Designing a minibinder against a Nisaea Hpt domain-containing protein

The starting design is a helical minibinder of 72 residues that lies against a mostly helical face of its target, an Hpt domain-containing protein from Nisaea. All structures and binding effects here are computed predictions, and none comes from an experiment.

Target sequence: MSPAVLRRLEAVVNESRERFVVDLAGRLRTLRAAVQELIDGNMEQRDLLSLVFDESLQIKGMGGTIGYNVLSLIATTLNDFVTGRTKIGRIQFEILQLHIDAMYVVIADRITDNGGILEDQVLSGLRTAVRKFG

Starting binder sequence: SFREWFEEVERADPRSEEGQARFILLHDFLKILSFALSRGGAAAEAYLESRGVSLEEFDELERRSDERARAL

Backbone model:
């Protein structure tokens, strides 16, 4: 396969990855807006939790597809955390907000895996919080 | 505010499971921000600005958080 063909294939793959990144960032902005709607009293907890469940599932799959392992990890733990829930207390809401804010920073700043170091750190803390308060 | 949230978590009983879990989660978030900032991350900078936290203050919060994490 010629070097020119390889460069063209790499460009197509990179363009597709960037479209996914832009889409994921948009989904996370929507989630952050929904959290604000709840705080403002314009959304019910049930509706926010349903939205978070649906979106975290999509982010988990898309993040893994484009090699954003830390993003997928955070999304997986958030999805597990909200599965089957229609109501949460104050501490659970803090956990939910931190997950969403963390995912936004990760995708907006294009944070991929740092050889697994950041992934290992985040896995320890988020899983502990989900187990204790989940 | 973010500073008030950090101080509330920092003052939580370090022996309680709830206090430890809240601290560990906050510590991990600080590490994500720190990593993003070290790479010139604009979203991490905007996040701290929106919370009224200067980079100097963030460095201090991260330092204190790291010290407590080692004690666990």
């Amino acid at each position: 396969m010629s070097p020119a063909v390889l460069r063209r294939l790499e460009a197509v793959v990179n363009e597709s990855r960037e479209r996914f990144v832009v889409d994921l960032a948009g989904r996370l902005r929507t989630l952050r807006a929904a959290v604000q709607e709840l705080i403002d009293g314009n959304m019910e907890q049930r509706d926010l939790l349903s939205l978070v469940f649906d979106e975290s599932l999509q982010i988990k799959g898309m993040g893994g597809t484009i090699g954003y392992n830390v993003l997928s990890l955070i999304a997986t733990t958030l999805n597990d955390f909200v599965t089957g829930r229609t109501k949460i207390g104050r501490i659970q809401f803090e956990i939910l907000q931190l997950h969403i804010d963390a995912m936004y920073v990760v995708i907006a700043d294009r944070i991929t895996d740092n050889g697994g170091i950041l992934e290992d750190q985040v896995l320890s803390g988020l899983r502990t919080a989900v187990r204790k308060f989940g | 505010s973010f500073r008030e949230w950090f101080e509330e978590v920092e003052r939580a009983d370090p022996r309680s499971e709830e206090g430890q879990a809240r601290f560990i989660l906050l510590h991990d978030f600080l590490k994500i921000l720190s990593f993003a900032l070290s790479r010139g991350g604009a979203a991490a900078e905007a996040y701290l600005e929106s919370r009224g936290v200067s980079l100097e203050e963030f460095d201090e919060l991260e330092r204190r958080s790291d010290e407590r994490a080692r004690a666990l």

Binder helix 2 supplies most of the packing, through I24, L25, D28, F29, I32, L33, F35 and A36. At one end of the interface, binder W5 rests on target E94, while binder E8 and R22 form salt bridges with target R90 and E94, respectively. At the other, the backbone of binder A42, A43 and A44, in helix 3, hydrogen-bonds to target D109. This design is the current lead until an edit improves on it.

1. Problem: Is the D28H variant predicted to be the better binder? Solution: No, it is predicted comparable, and the lead stays. Histidine keeps the aspartate's contact with target V122, hydrogen-bonds to that residue's backbone and reaches target G125, but the additions bring no clear benefit.

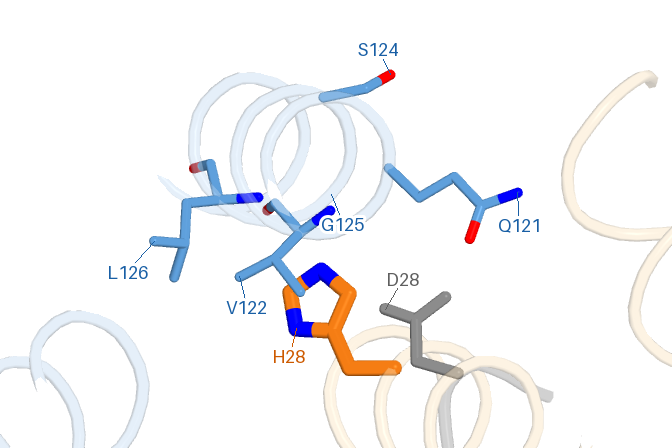
D28H near target V122 and G125, with the old side chain gray, the new one orange and target residues blue. In every panel, a dashed line is a polar contact in that particular model; only those that persist from model to model count as bonds in the text.

2. Problem: Give a verdict on G41A: tighter, looser or the same predicted binding? Solution: Far looser, by prediction. The binder's loop glycine only grazes target D109, and with alanine the complex cannot be placed reliably. The turn before helix 3 may need glycine's flexibility or small size.

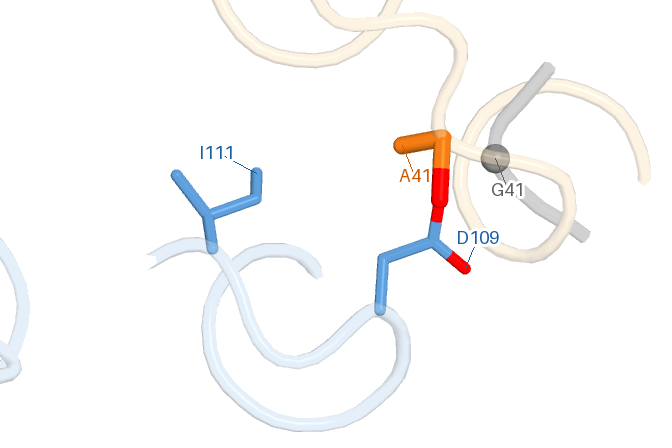
G41A beside target D109 and I111.

3. Problem: Is L33F expected to make the binder stick better? Solution: No, predicted binding is worse. Both side chains lie against target V105, so the contacts do not explain the loss. The rigid ring may fit less comfortably than leucine.

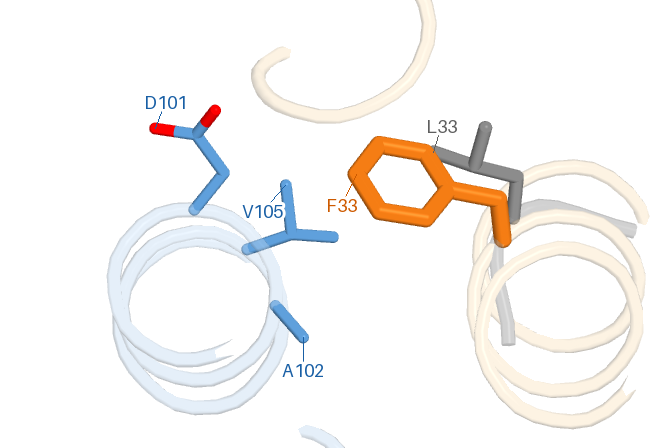
L33F with target D101, A102 and V105.

4. Problem: Is F29I predicted to bind better than the current lead? Solution: No, the two are predicted comparable. Isoleucine keeps target L98 and A102 as partners and trades D101 for H99. A nonpolar side chain seems to suffice here without being aromatic.

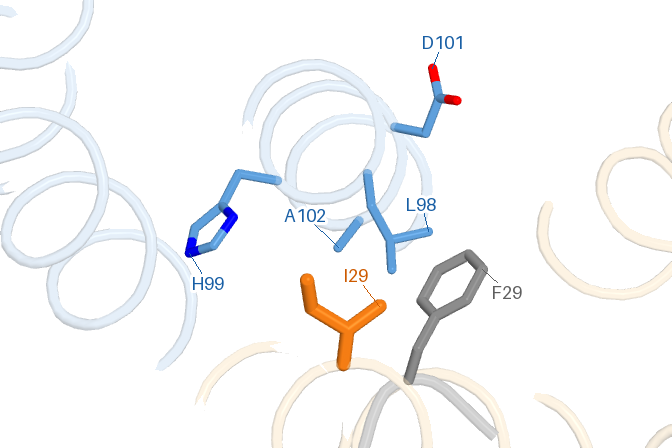
F29I among target L98, H99, D101 and A102.

5. Problem: Does A44Y give tighter, looser or unchanged binding in the model? Solution: Predicted binding is much looser. Binder A44 bonds to target D109 through its backbone, whereas the variant has no dependable bound arrangement. Tyrosine's bulk may obstruct that close approach.

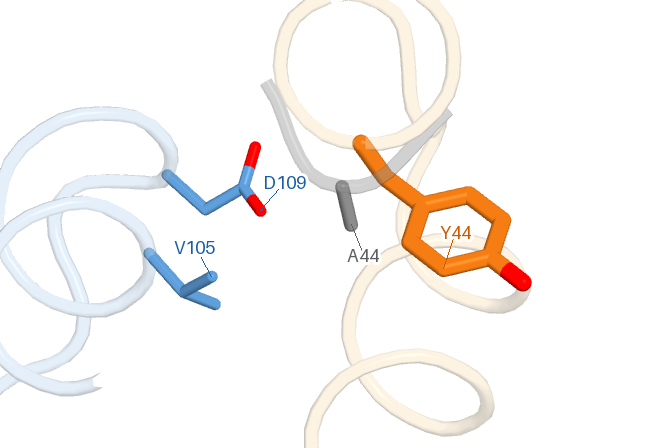
A44Y near target V105 and D109.

6. Problem: Would you expect W5F/F29R to improve binding? Solution: No, predicted binding is far worse. In the lead, binder W5 touches target E94, and binder F29 covers target L98, D101 and A102; the variant's placement is uncertain. Burying arginine's charge could be costly, but this design cannot separate the edits.

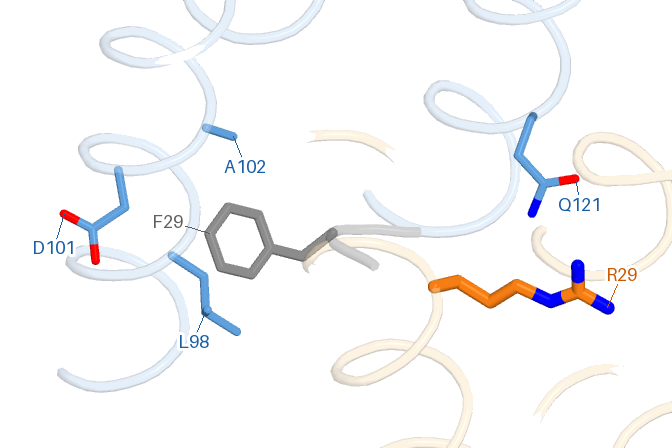
F29R with target L98, D101 and A102, the variant overlaid on the earlier design's pose.

7. Problem: Is R22F/A36Q predicted to be the better binder? Solution: No, it is predicted far worse, with no trustworthy pose. Phenylalanine cannot reproduce binder R22's salt bridge to target E94, and glutamine may crowd the spot where binder A36 meets target I111. Either or both could be responsible.

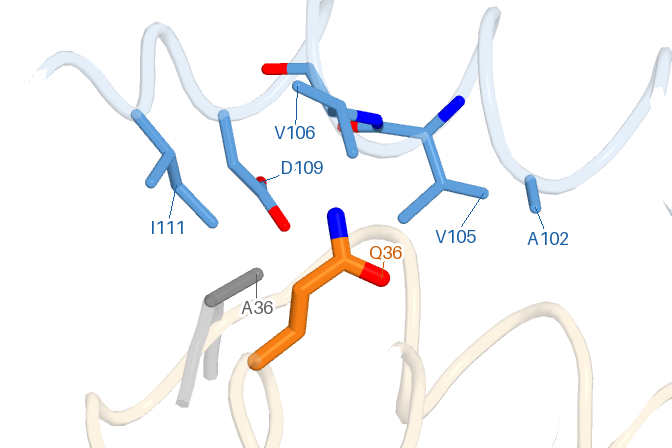
A36Q near target V105, D109 and I111.

8. Problem: What is the predicted verdict on L25V: tighter, looser or the same? Solution: Far tighter in the model, making this the current lead. Leucine rests on target I95, while valine meets target L98 and L126, and binder A21 gains contact with target A129. The shorter nonpolar side chain may let helix 2 settle more snugly.

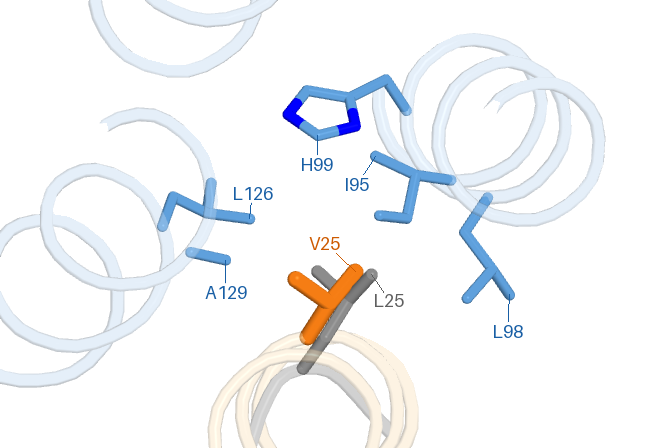
L25V among target I95, L98, L126 and A129.

9. Problem: Is R22K expected to help the binder hold on? Solution: No, predicted binding weakens. Lysine still touches target I91 and avoids arginine's closeness to the positive target R90, but loses the salt bridge to target E94. Among other shifts, binder A21 leaves target A129. Positive charge alone appears insufficient here.

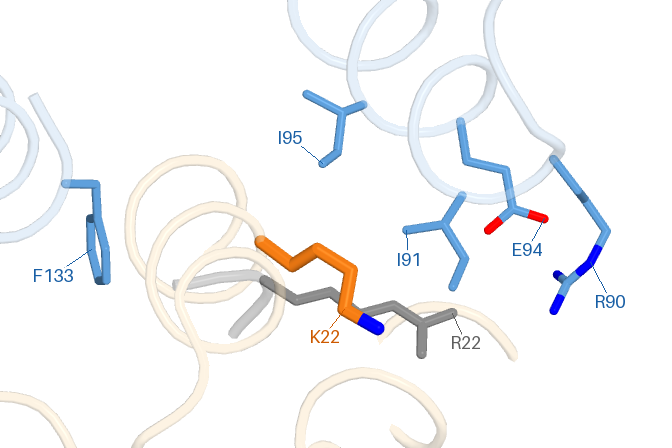
R22K beside target R90, I91 and E94.

10. Problem: Is the R22N variant predicted to bind better? Solution: No, it is predicted far worse. Short, neutral asparagine loses the bridge to target E94 and merely brushes target I91 and I95. Together with the lysine result, this suggests that arginine contributes both charge pairing and packing.

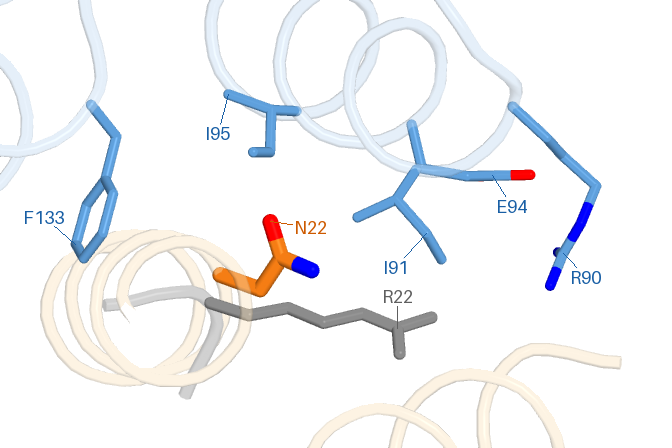
R22N with target I91, E94 and I95.

11. Problem: Tighter, looser or the same: what is predicted for I32L? Solution: Predicted binding is about the same, so the edit is not kept. Isoleucine contacts target V122, whereas leucine contacts target A102, V106 and L118. This nonpolar patch seems to accept either shape.

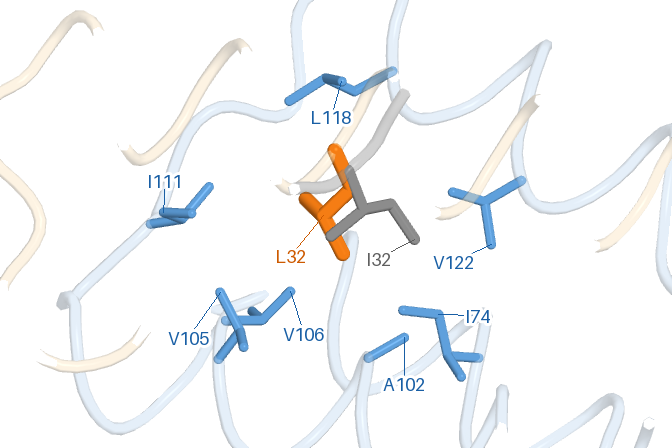
I32L among target A102, V106, L118 and V122.

12. Problem: Would A44M be expected to strengthen binding? Solution: No, predicted binding falls sharply. The lead's backbone bond to target D109 gives way to a complex with no reliable arrangement. Flexible methionine fares like tyrosine, pointing to size as the likely difficulty.

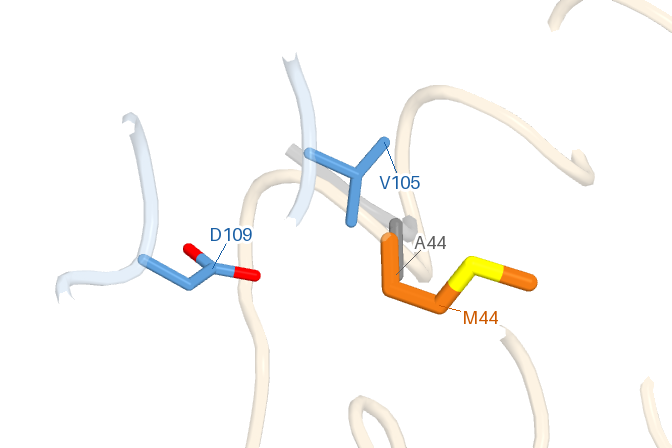
A44M near target V105 and D109.

13. Problem: Is A12D/E45A predicted to be the better binder? Solution: Yes, it is predicted better, and both edits join L25V in the current lead. Neither binder position, 12 in a loop or 45 in helix 3, touches the target steadily before or after. Elsewhere, binder I24, V25 and F35 gain target A129, I95 and D113, respectively, while binder E17 loses target K132. The effect is presumably indirect and cannot be assigned to either edit.

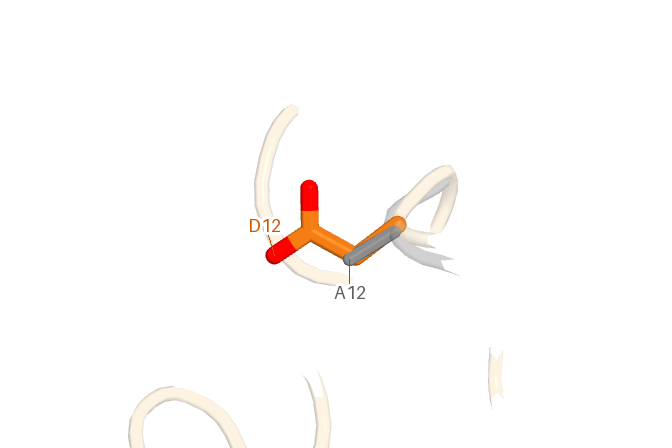
A12D, with no target residue near enough to draw.

14. Problem: Give a verdict on D28V: is predicted binding tighter, looser or the same? Solution: Tighter, by prediction, and this becomes the current lead. Aspartate's hydrogen bonds to target Q121 and the L126 backbone disappear, and valine nestles against target V122, G125 and L126. Since histidine made little difference in the starting design, this surface may prefer a compact nonpolar partner.

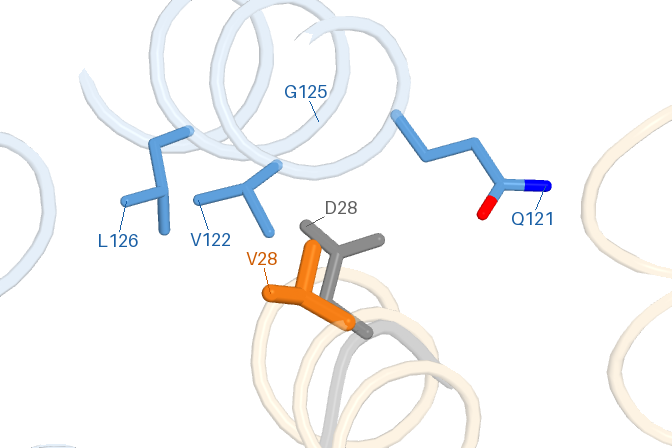
D28V with target Q121, V122, G125 and L126.

15. Problem: Is W5F alone expected to make the binder stick better? Solution: No, predicted binding stays roughly where it was, and the lead keeps tryptophan. Phenylalanine loses the hydrogen bond to target E94 but still lies against E94 and L98. This suggests that F29R drove the loss in design 6, although the background differs.

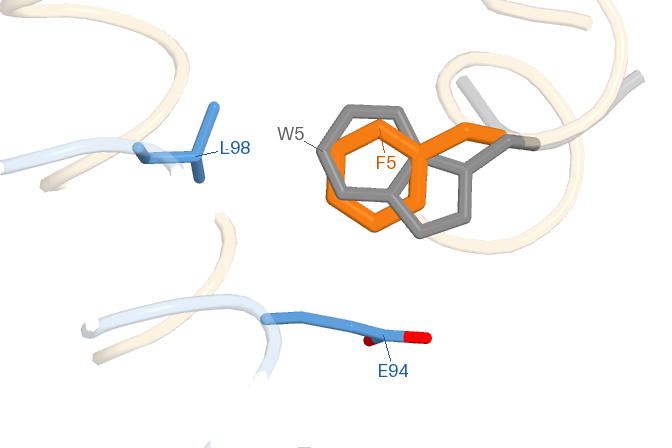
W5F beside target E94 and L98.

16. Problem: Is L26F/A44R predicted to outbind the current lead? Solution: No, it is predicted far worse. The binder shifts: position 26 leaves target L98, position 44 loses its backbone bond to target D109, and binder W5 parts from target E94 and L98. Earlier results cast suspicion on A44R, but neither edit is isolated.

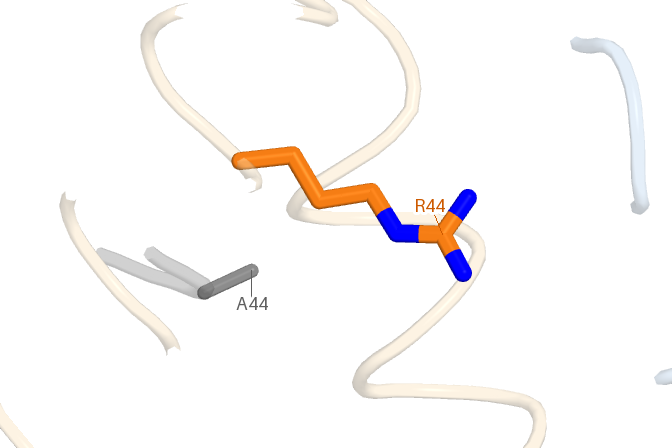
A44R, with the old binder overlaid on the new pose and no target residue near enough to draw.

The best overall is design 14, which carries A12D/L25V/D28V/E45A. It is predicted to bind far better than the start, with a confidently modelled interface.

Final binder sequence: SFREWFEEVERDDPRSEEGQARFIVLHVFLKILSFALSRGGAAAAAYLESRGVSLEEFDELERRSDERARAL

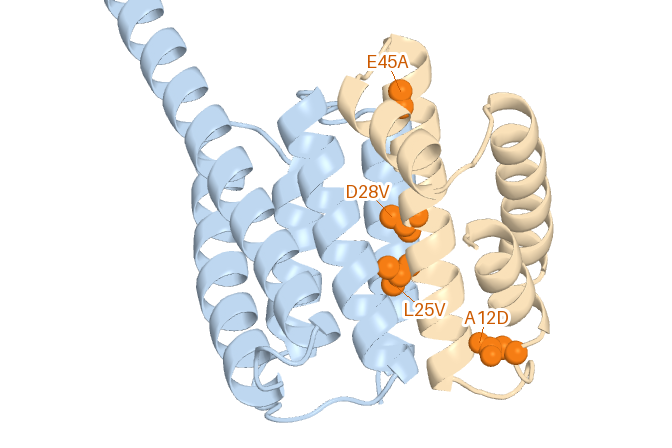
The final complex, with the target pale blue, the binder pale orange and side chains that differ from the start as orange spheres.

Against this target, the predictions favor a nonpolar face on binder helix 2, with compact valines at 25, against target L98 and H99, and at 28, against target V122, G125 and L126. Binder position 29 accepts phenylalanine or isoleucine, 32 accepts isoleucine or leucine, and 33 prefers leucine to phenylalanine. At one end, they favor arginine at binder 22, paired with target E94, and tolerate tryptophan or phenylalanine at binder 5. At the other, they favor keeping binder G41 and A44 small where the helix 3 backbone meets target D109. They argue against bulk at that turn, a shorter side chain at 22 and, less certainly, a positive charge at 29.